Student: Which surface of the target does this nanobody cover? Here are the sequences.

Target, a DUF1499 domain-containing protein from the TACK group: MAYLRDEKEKLEIDFSLGKVWAAISKAVKELEWTIQEQNNSDYKLKIKTKPGFLAYSSIFHIEVNSVDENKTHMTVYAETPVTTITAMADFGRTRDRIDRFIEALAKQMNKEKNKQLTAQKNTDNKDKEHSHQ

Starting nanobody: QVQLVETGGGLVQAGGSLRLSCAASGNISRIIKMGWFRQAPGKQRELVAAISNDGSENYADSVKGRFTISRDNTKGSVYLQMNSLKPEDTAVYYCAAKALVSPHITRTYWGRGTQVTVSS

Tutor: It covers a strand from Glu9 to Ile13, the loop residues Asp14 and Phe15, and a neighbouring helical face, all through its CDR3 loop. Numbering is sequential along each chain, not by an antibody scheme. All structures and binding outcomes here are computed, not measured.

Student: Any binding penalty from p.His104Tyr?

Tutor: None predicted, and no bonus either. Like histidine, tyrosine rests on the target's Phe15 and makes a backbone hydrogen bond with Asp14. It also reaches Lys113, to no evident benefit, so the starting sequence remains the working design.

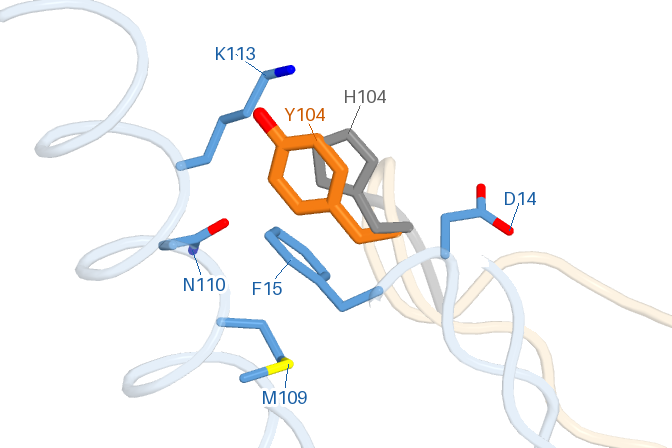
Close-up of p.His104Tyr near target Asp14, Phe15 and Lys113, with the old side chain gray, the new one orange and target residues blue. Throughout, dashed lines are the polar contacts of just the one model drawn; only those that persist from model to model count as bonds in the text.

Student: Assess whether p.Leu100Tyr + p.His104Tyr damages binding.

Tutor: It doesn't; predicted binding improves, and this becomes the working design. Leu100 has no lasting contact, whereas Tyr100 lies against the target's Asp14 and hydrogen-bonds to it. Tyr104 now touches target Met109 and Asn110 as well. Since p.His104Tyr alone is neutral, Tyr100 probably makes the difference, perhaps with help from Tyr104.

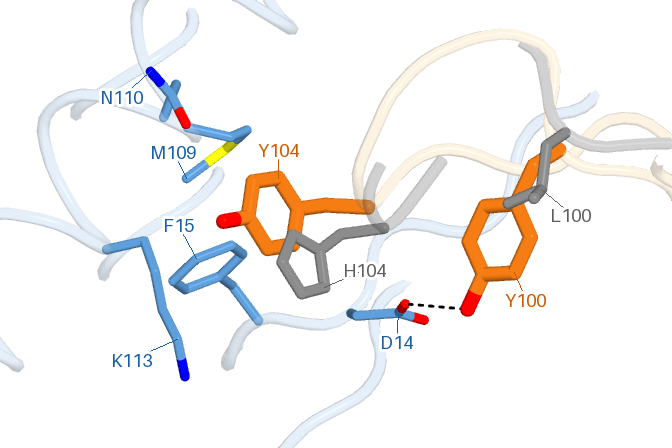
Close-up of p.Leu100Tyr + p.His104Tyr with target Asp14, Phe15, Met109, Asn110 and Lys113.

Student: What's the verdict on p.Tyr100Phe + p.Ile105Leu?

Tutor: Unfavorable: much weaker predicted binding. Lacking the hydroxyl, Phe100 lets go of the target's Asp14. The binder's Ile105 sits among target Leu11, Ile13, Leu105 and Ala106, and leucine, branching differently, misses Leu11. Either substitution could be responsible.

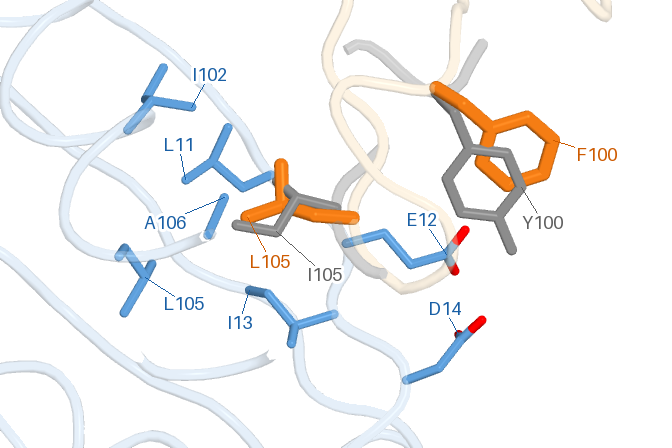
Close-up of p.Tyr100Phe + p.Ile105Leu with target Leu11, Ile13, Asp14, Leu105 and Ala106.

Student: With p.Ile105Val + p.Arg107Tyr, is binding tightened or loosened?

Tutor: Greatly loosened, by the look of the model, and the nanobody docks differently. Val105 shifts to the target's Phe15, Met109 and Asn110, while Tyr107 takes over much of the hydrophobic patch Ile105 occupied. Arg107's salt bridges to target Glu9 and Asp99 are gone. These two residues may help hold the loop in register.

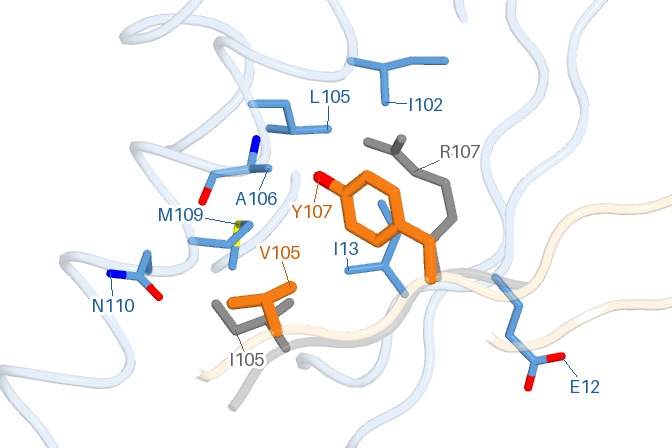
Close-up of p.Ile105Val + p.Arg107Tyr, the old binder laid onto the new pose, with target Ile13, Ile102, Ala106 and Met109.

Student: Does p.Ile105Trp + p.Arg107Gly carry a penalty?

Tutor: Yes, a large predicted one. No reliable placement emerges, so there are no new contacts to read. Glycine cannot make arginine's salt bridges, and tryptophan may crowd the hydrophobic patch, but that is inference.

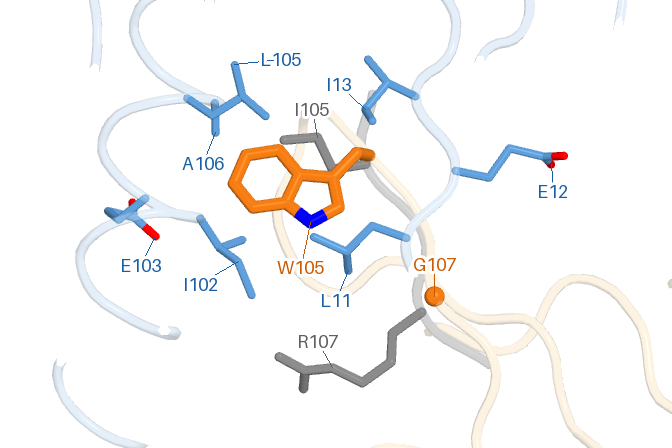
Close-up of p.Ile105Trp + p.Arg107Gly, laid onto the earlier design's pose, with target Leu11, Ile13, Leu105 and Ala106.

Student: Assess whether p.Tyr104Leu does damage.

Tutor: It does; predicted binding suffers badly. Leucine keeps the backbone bond and still touches the target's Phe15, Met109 and Lys113, but not Asn110. Elsewhere, Tyr100 stops leaning on target Asp14, and Thr106 loses its side-chain bond to the backbone of target Glu12. A flat ring may seat the loop better.

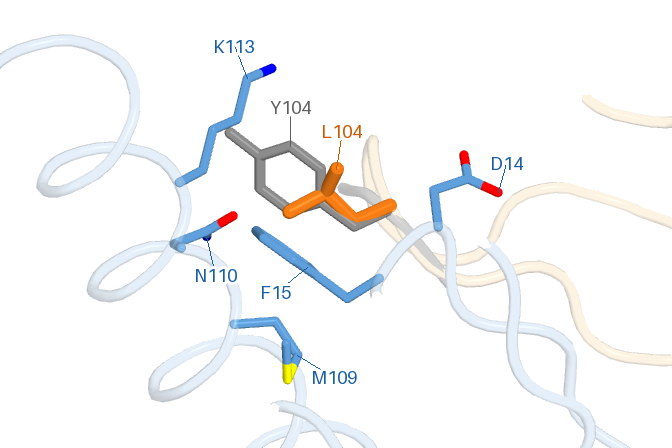
Close-up of p.Tyr104Leu with target Asp14, Phe15, Met109, Asn110 and Lys113.

Student: And the verdict on p.Thr106Ile?

Tutor: Indifferent: no real predicted change, so Thr106 stays. Isoleucine trades threonine's side-chain hydrogen bond for packing against the target's Glu12, and the backbone-to-backbone bond survives. Both side chains are beta-branched, which suits a strand-like conformation, and the hydroxyl appears dispensable.

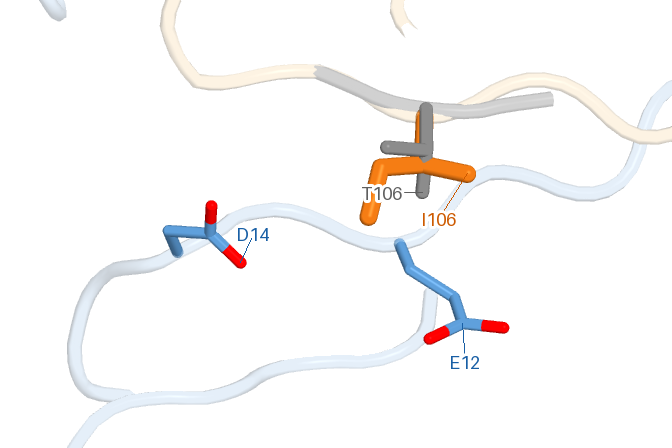
Close-up of p.Thr106Ile with target Glu12 and Asp14.

Student: Does p.Tyr104Glu tighten or loosen binding?

Tutor: It loosens it sharply in the model. Glutamate forms a salt bridge with the target's Lys113 but gives up Met109 and Asn110, while Tyr100 disengages from target Asp14. A probably exposed charge pair seems a poor exchange for a ring's packing.

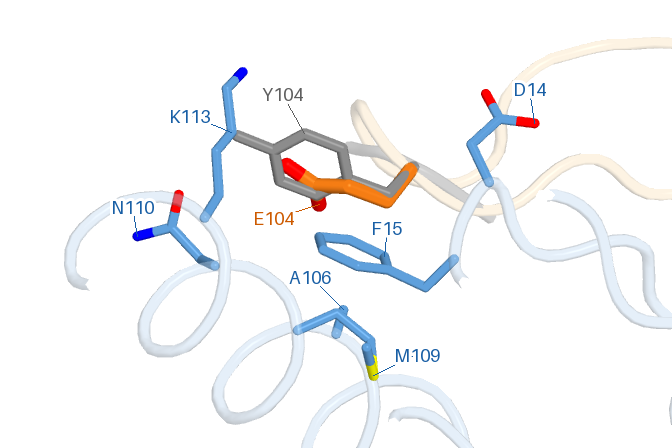
Close-up of p.Tyr104Glu with target Asp14, Phe15, Met109, Asn110 and Lys113.

Student: Any penalty from p.Lys98Leu + p.Thr106Asn?

Tutor: Yes, predicted binding is weaker. Leu98 touches the target's Glu12 but cannot keep lysine's salt bridge. Asn106 retains the bonds to Glu12 and adds one to target Asp14, which Tyr100 releases. Lost charge pairing and competition for Asp14 are both plausible causes.

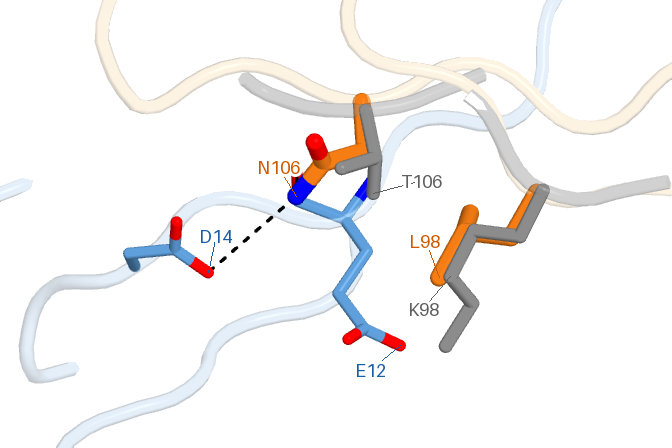
Close-up of p.Lys98Leu + p.Thr106Asn with target Glu12 and Asp14.

Student: Assess whether p.Lys98Ile + p.Tyr104Phe hurts.

Tutor: It does; modelled binding drops. Phe104 reproduces tyrosine's contacts, whereas Ile98 loses the salt bridge to the target's Glu12 and finds no replacement. That points toward position 98, although neither substitution is tested alone.

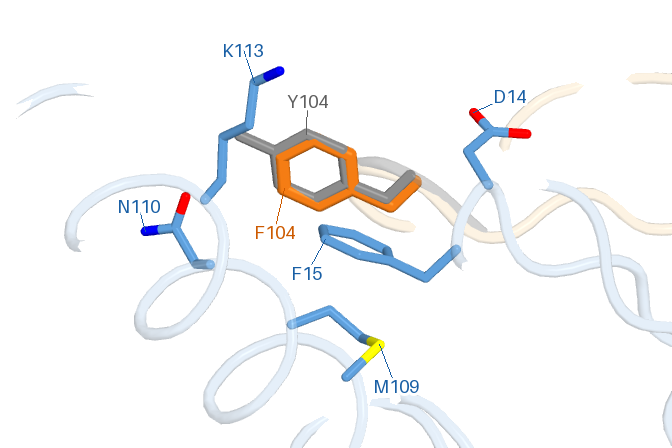
Close-up of p.Tyr104Phe with target Asp14, Phe15, Met109, Asn110 and Lys113.

Student: What's the verdict on p.Lys98His + p.Tyr100Phe?

Tutor: Strongly unfavorable, the model says. Histidine, usually uncharged, offers the target's Glu12 a hydrogen bond in place of a salt bridge, and Phe100 only grazes Asp14. Both acidic residues lose a well-matched partner, so the blame can't be divided.

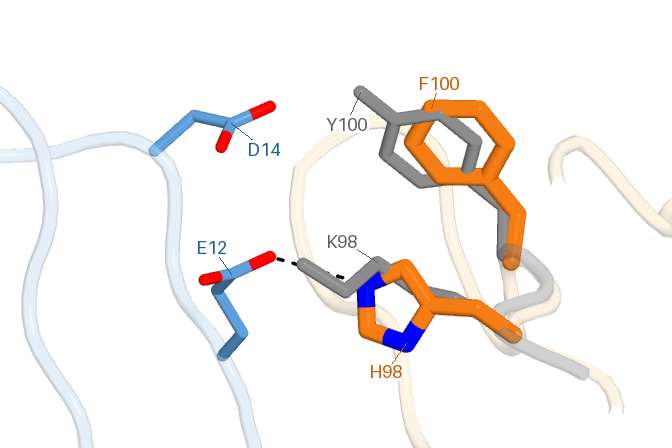
Close-up of p.Lys98His + p.Tyr100Phe with target Glu12 and Asp14.

Student: With p.Glu57Ile + p.Ser102Trp, is binding tightened or loosened?

Tutor: Tightened, by the look of the prediction, and both substitutions enter the working design. Ser102 merely brushes the target helix, whereas tryptophan's broad ring lies against its Ile102, Glu103 and Ala106. The binder's position 57, in CDR2, makes no lasting contact either way. Trp102 is the likelier cause, though removing a negative charge could also help.

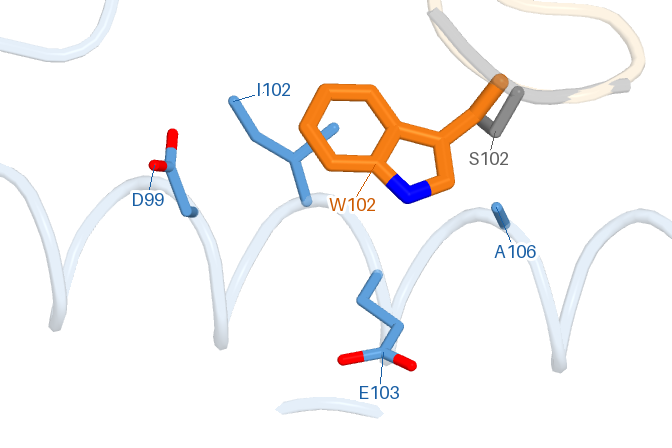
Close-up of p.Ser102Trp with target Ile102, Glu103 and Ala106.

Student: Is there a penalty for p.Lys98Arg + p.Arg107Tyr?

Tutor: Yes, a heavy predicted one, with no trustworthy docking arrangement. Arg98 keeps the positive charge in a bulkier form, while Tyr107 cannot form the salt bridge to the target's Glu9. That loss is a reasonable suspect, but there are no new contacts to confirm it.

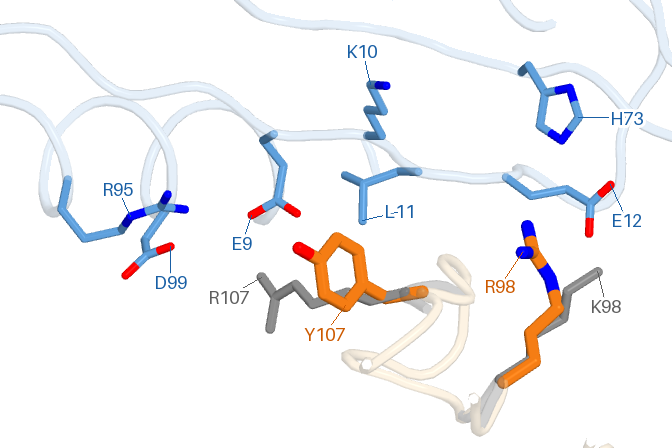
Close-up of p.Lys98Arg + p.Arg107Tyr, laid onto the earlier design's pose, with target Glu9, Leu11, Glu12 and Arg95.

Student: Assess whether p.Val101Ile damages binding.

Tutor: It doesn't; predicted binding improves, and Ile101 joins the working design. Valine scarcely reaches the target's Leu11, while isoleucine, a carbon longer, packs against it. That snugger hydrophobic fit apparently outweighs the binder's Trp102 and Ile105 losing touch with target Ile102.

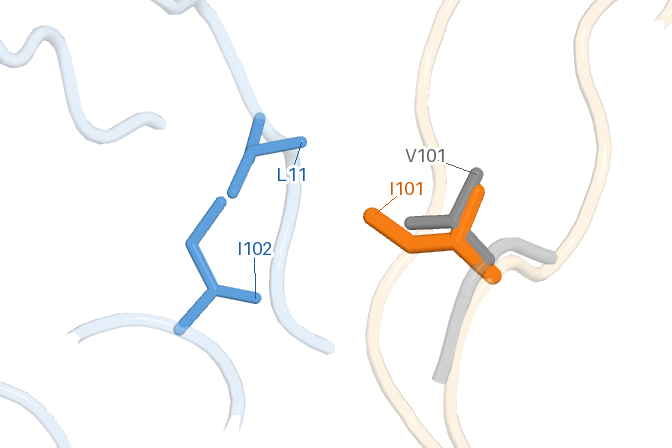
Close-up of p.Val101Ile with target Leu11 and Ile102.

Student: Your verdict on p.Ile105Trp + p.Thr106Arg?

Tutor: Unfavorable: far weaker computed binding. Trp105 keeps isoleucine's partners and adds the target's Met74 and Ile102. Arg106 forms salt bridges with target Glu12 and Asp14, but it approaches the like-charged Lys71, and Tyr100 loses Asp14. The extra bulk may displace the loop; more contacts need not mean a better fit.

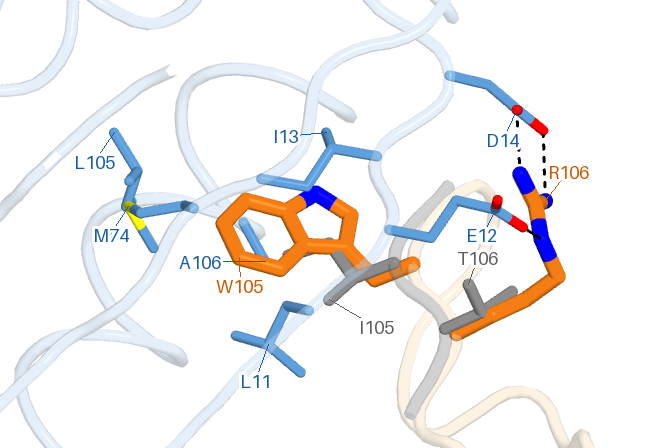
Close-up of p.Ile105Trp + p.Thr106Arg with target Leu11, Glu12, Ile13, Asp14 and Met74.

Student: Does p.Tyr104Asn + p.Arg107Phe tighten or loosen it?

Tutor: It loosens it greatly in the prediction, and the nanobody repositions. Asn104 leaves the target's Asp14 and Phe15, keeping only a hydrogen bond involving Lys113. Phe107 abandons target Glu9 for the hydrophobic patch around Leu11 and Ile13. As with Tyr107 earlier, a ring here may draw the loop out of register.

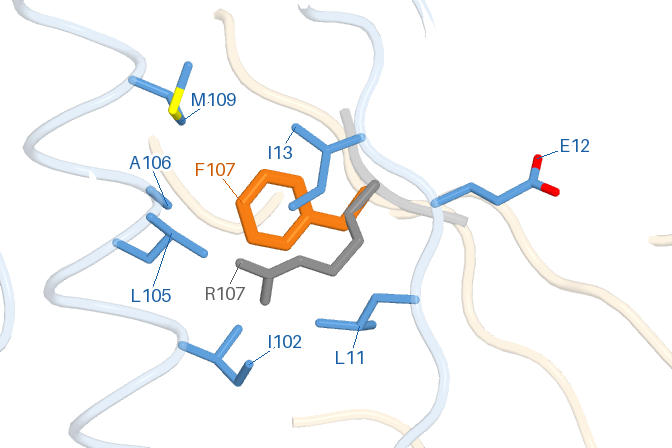
Close-up of p.Arg107Phe, the old binder laid onto the new pose, with target Leu11, Ile13, Ile102, Leu105 and Ala106.

Student: Which design comes out best overall?

Tutor: The one carrying p.Glu57Ile + p.Leu100Tyr + p.Val101Ile + p.Ser102Trp + p.His104Tyr. It is predicted to bind far better than the starting nanobody, with a confidently modelled interface.

Final nanobody: QVQLVETGGGLVQAGGSLRLSCAASGNISRIIKMGWFRQAPGKQRELVAAISNDGSINYADSVKGRFTISRDNTKGSVYLQMNSLKPEDTAVYYCAAKAYIWPYITRTYWGRGTQVTVSS

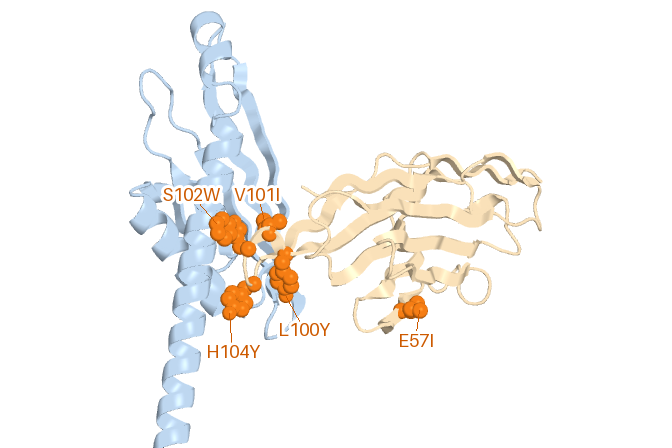
The whole final complex, target pale blue and binder pale orange, with side chains that differ from the start as orange spheres.

Student: So what does this target want from a binder?

Tutor: The predictions favor a CDR3 whose positions 104 and 106 pair backbone to backbone with the target's Asp14 and Glu12. The target's acidic residues are best served by Lys98 at Glu12, Arg107 at Glu9 and the hydroxyl of Tyr100 at Asp14. Its hydrophobic patch suits isoleucine at binder positions 101 and 105, and its helix appears to welcome Trp102. Binder position 104 prefers a ring against target Phe15, while 106 accepts threonine or isoleucine.

The predictions disfavor leucine or glutamate at 104, and side chains at 106 that compete with Tyr100 for Asp14. Every variant replacing the binder's Lys98, Tyr100, Ile105 or Arg107 also fares worse, though always with another substitution present, so keeping them is prudent and their individual weights remain uncertain.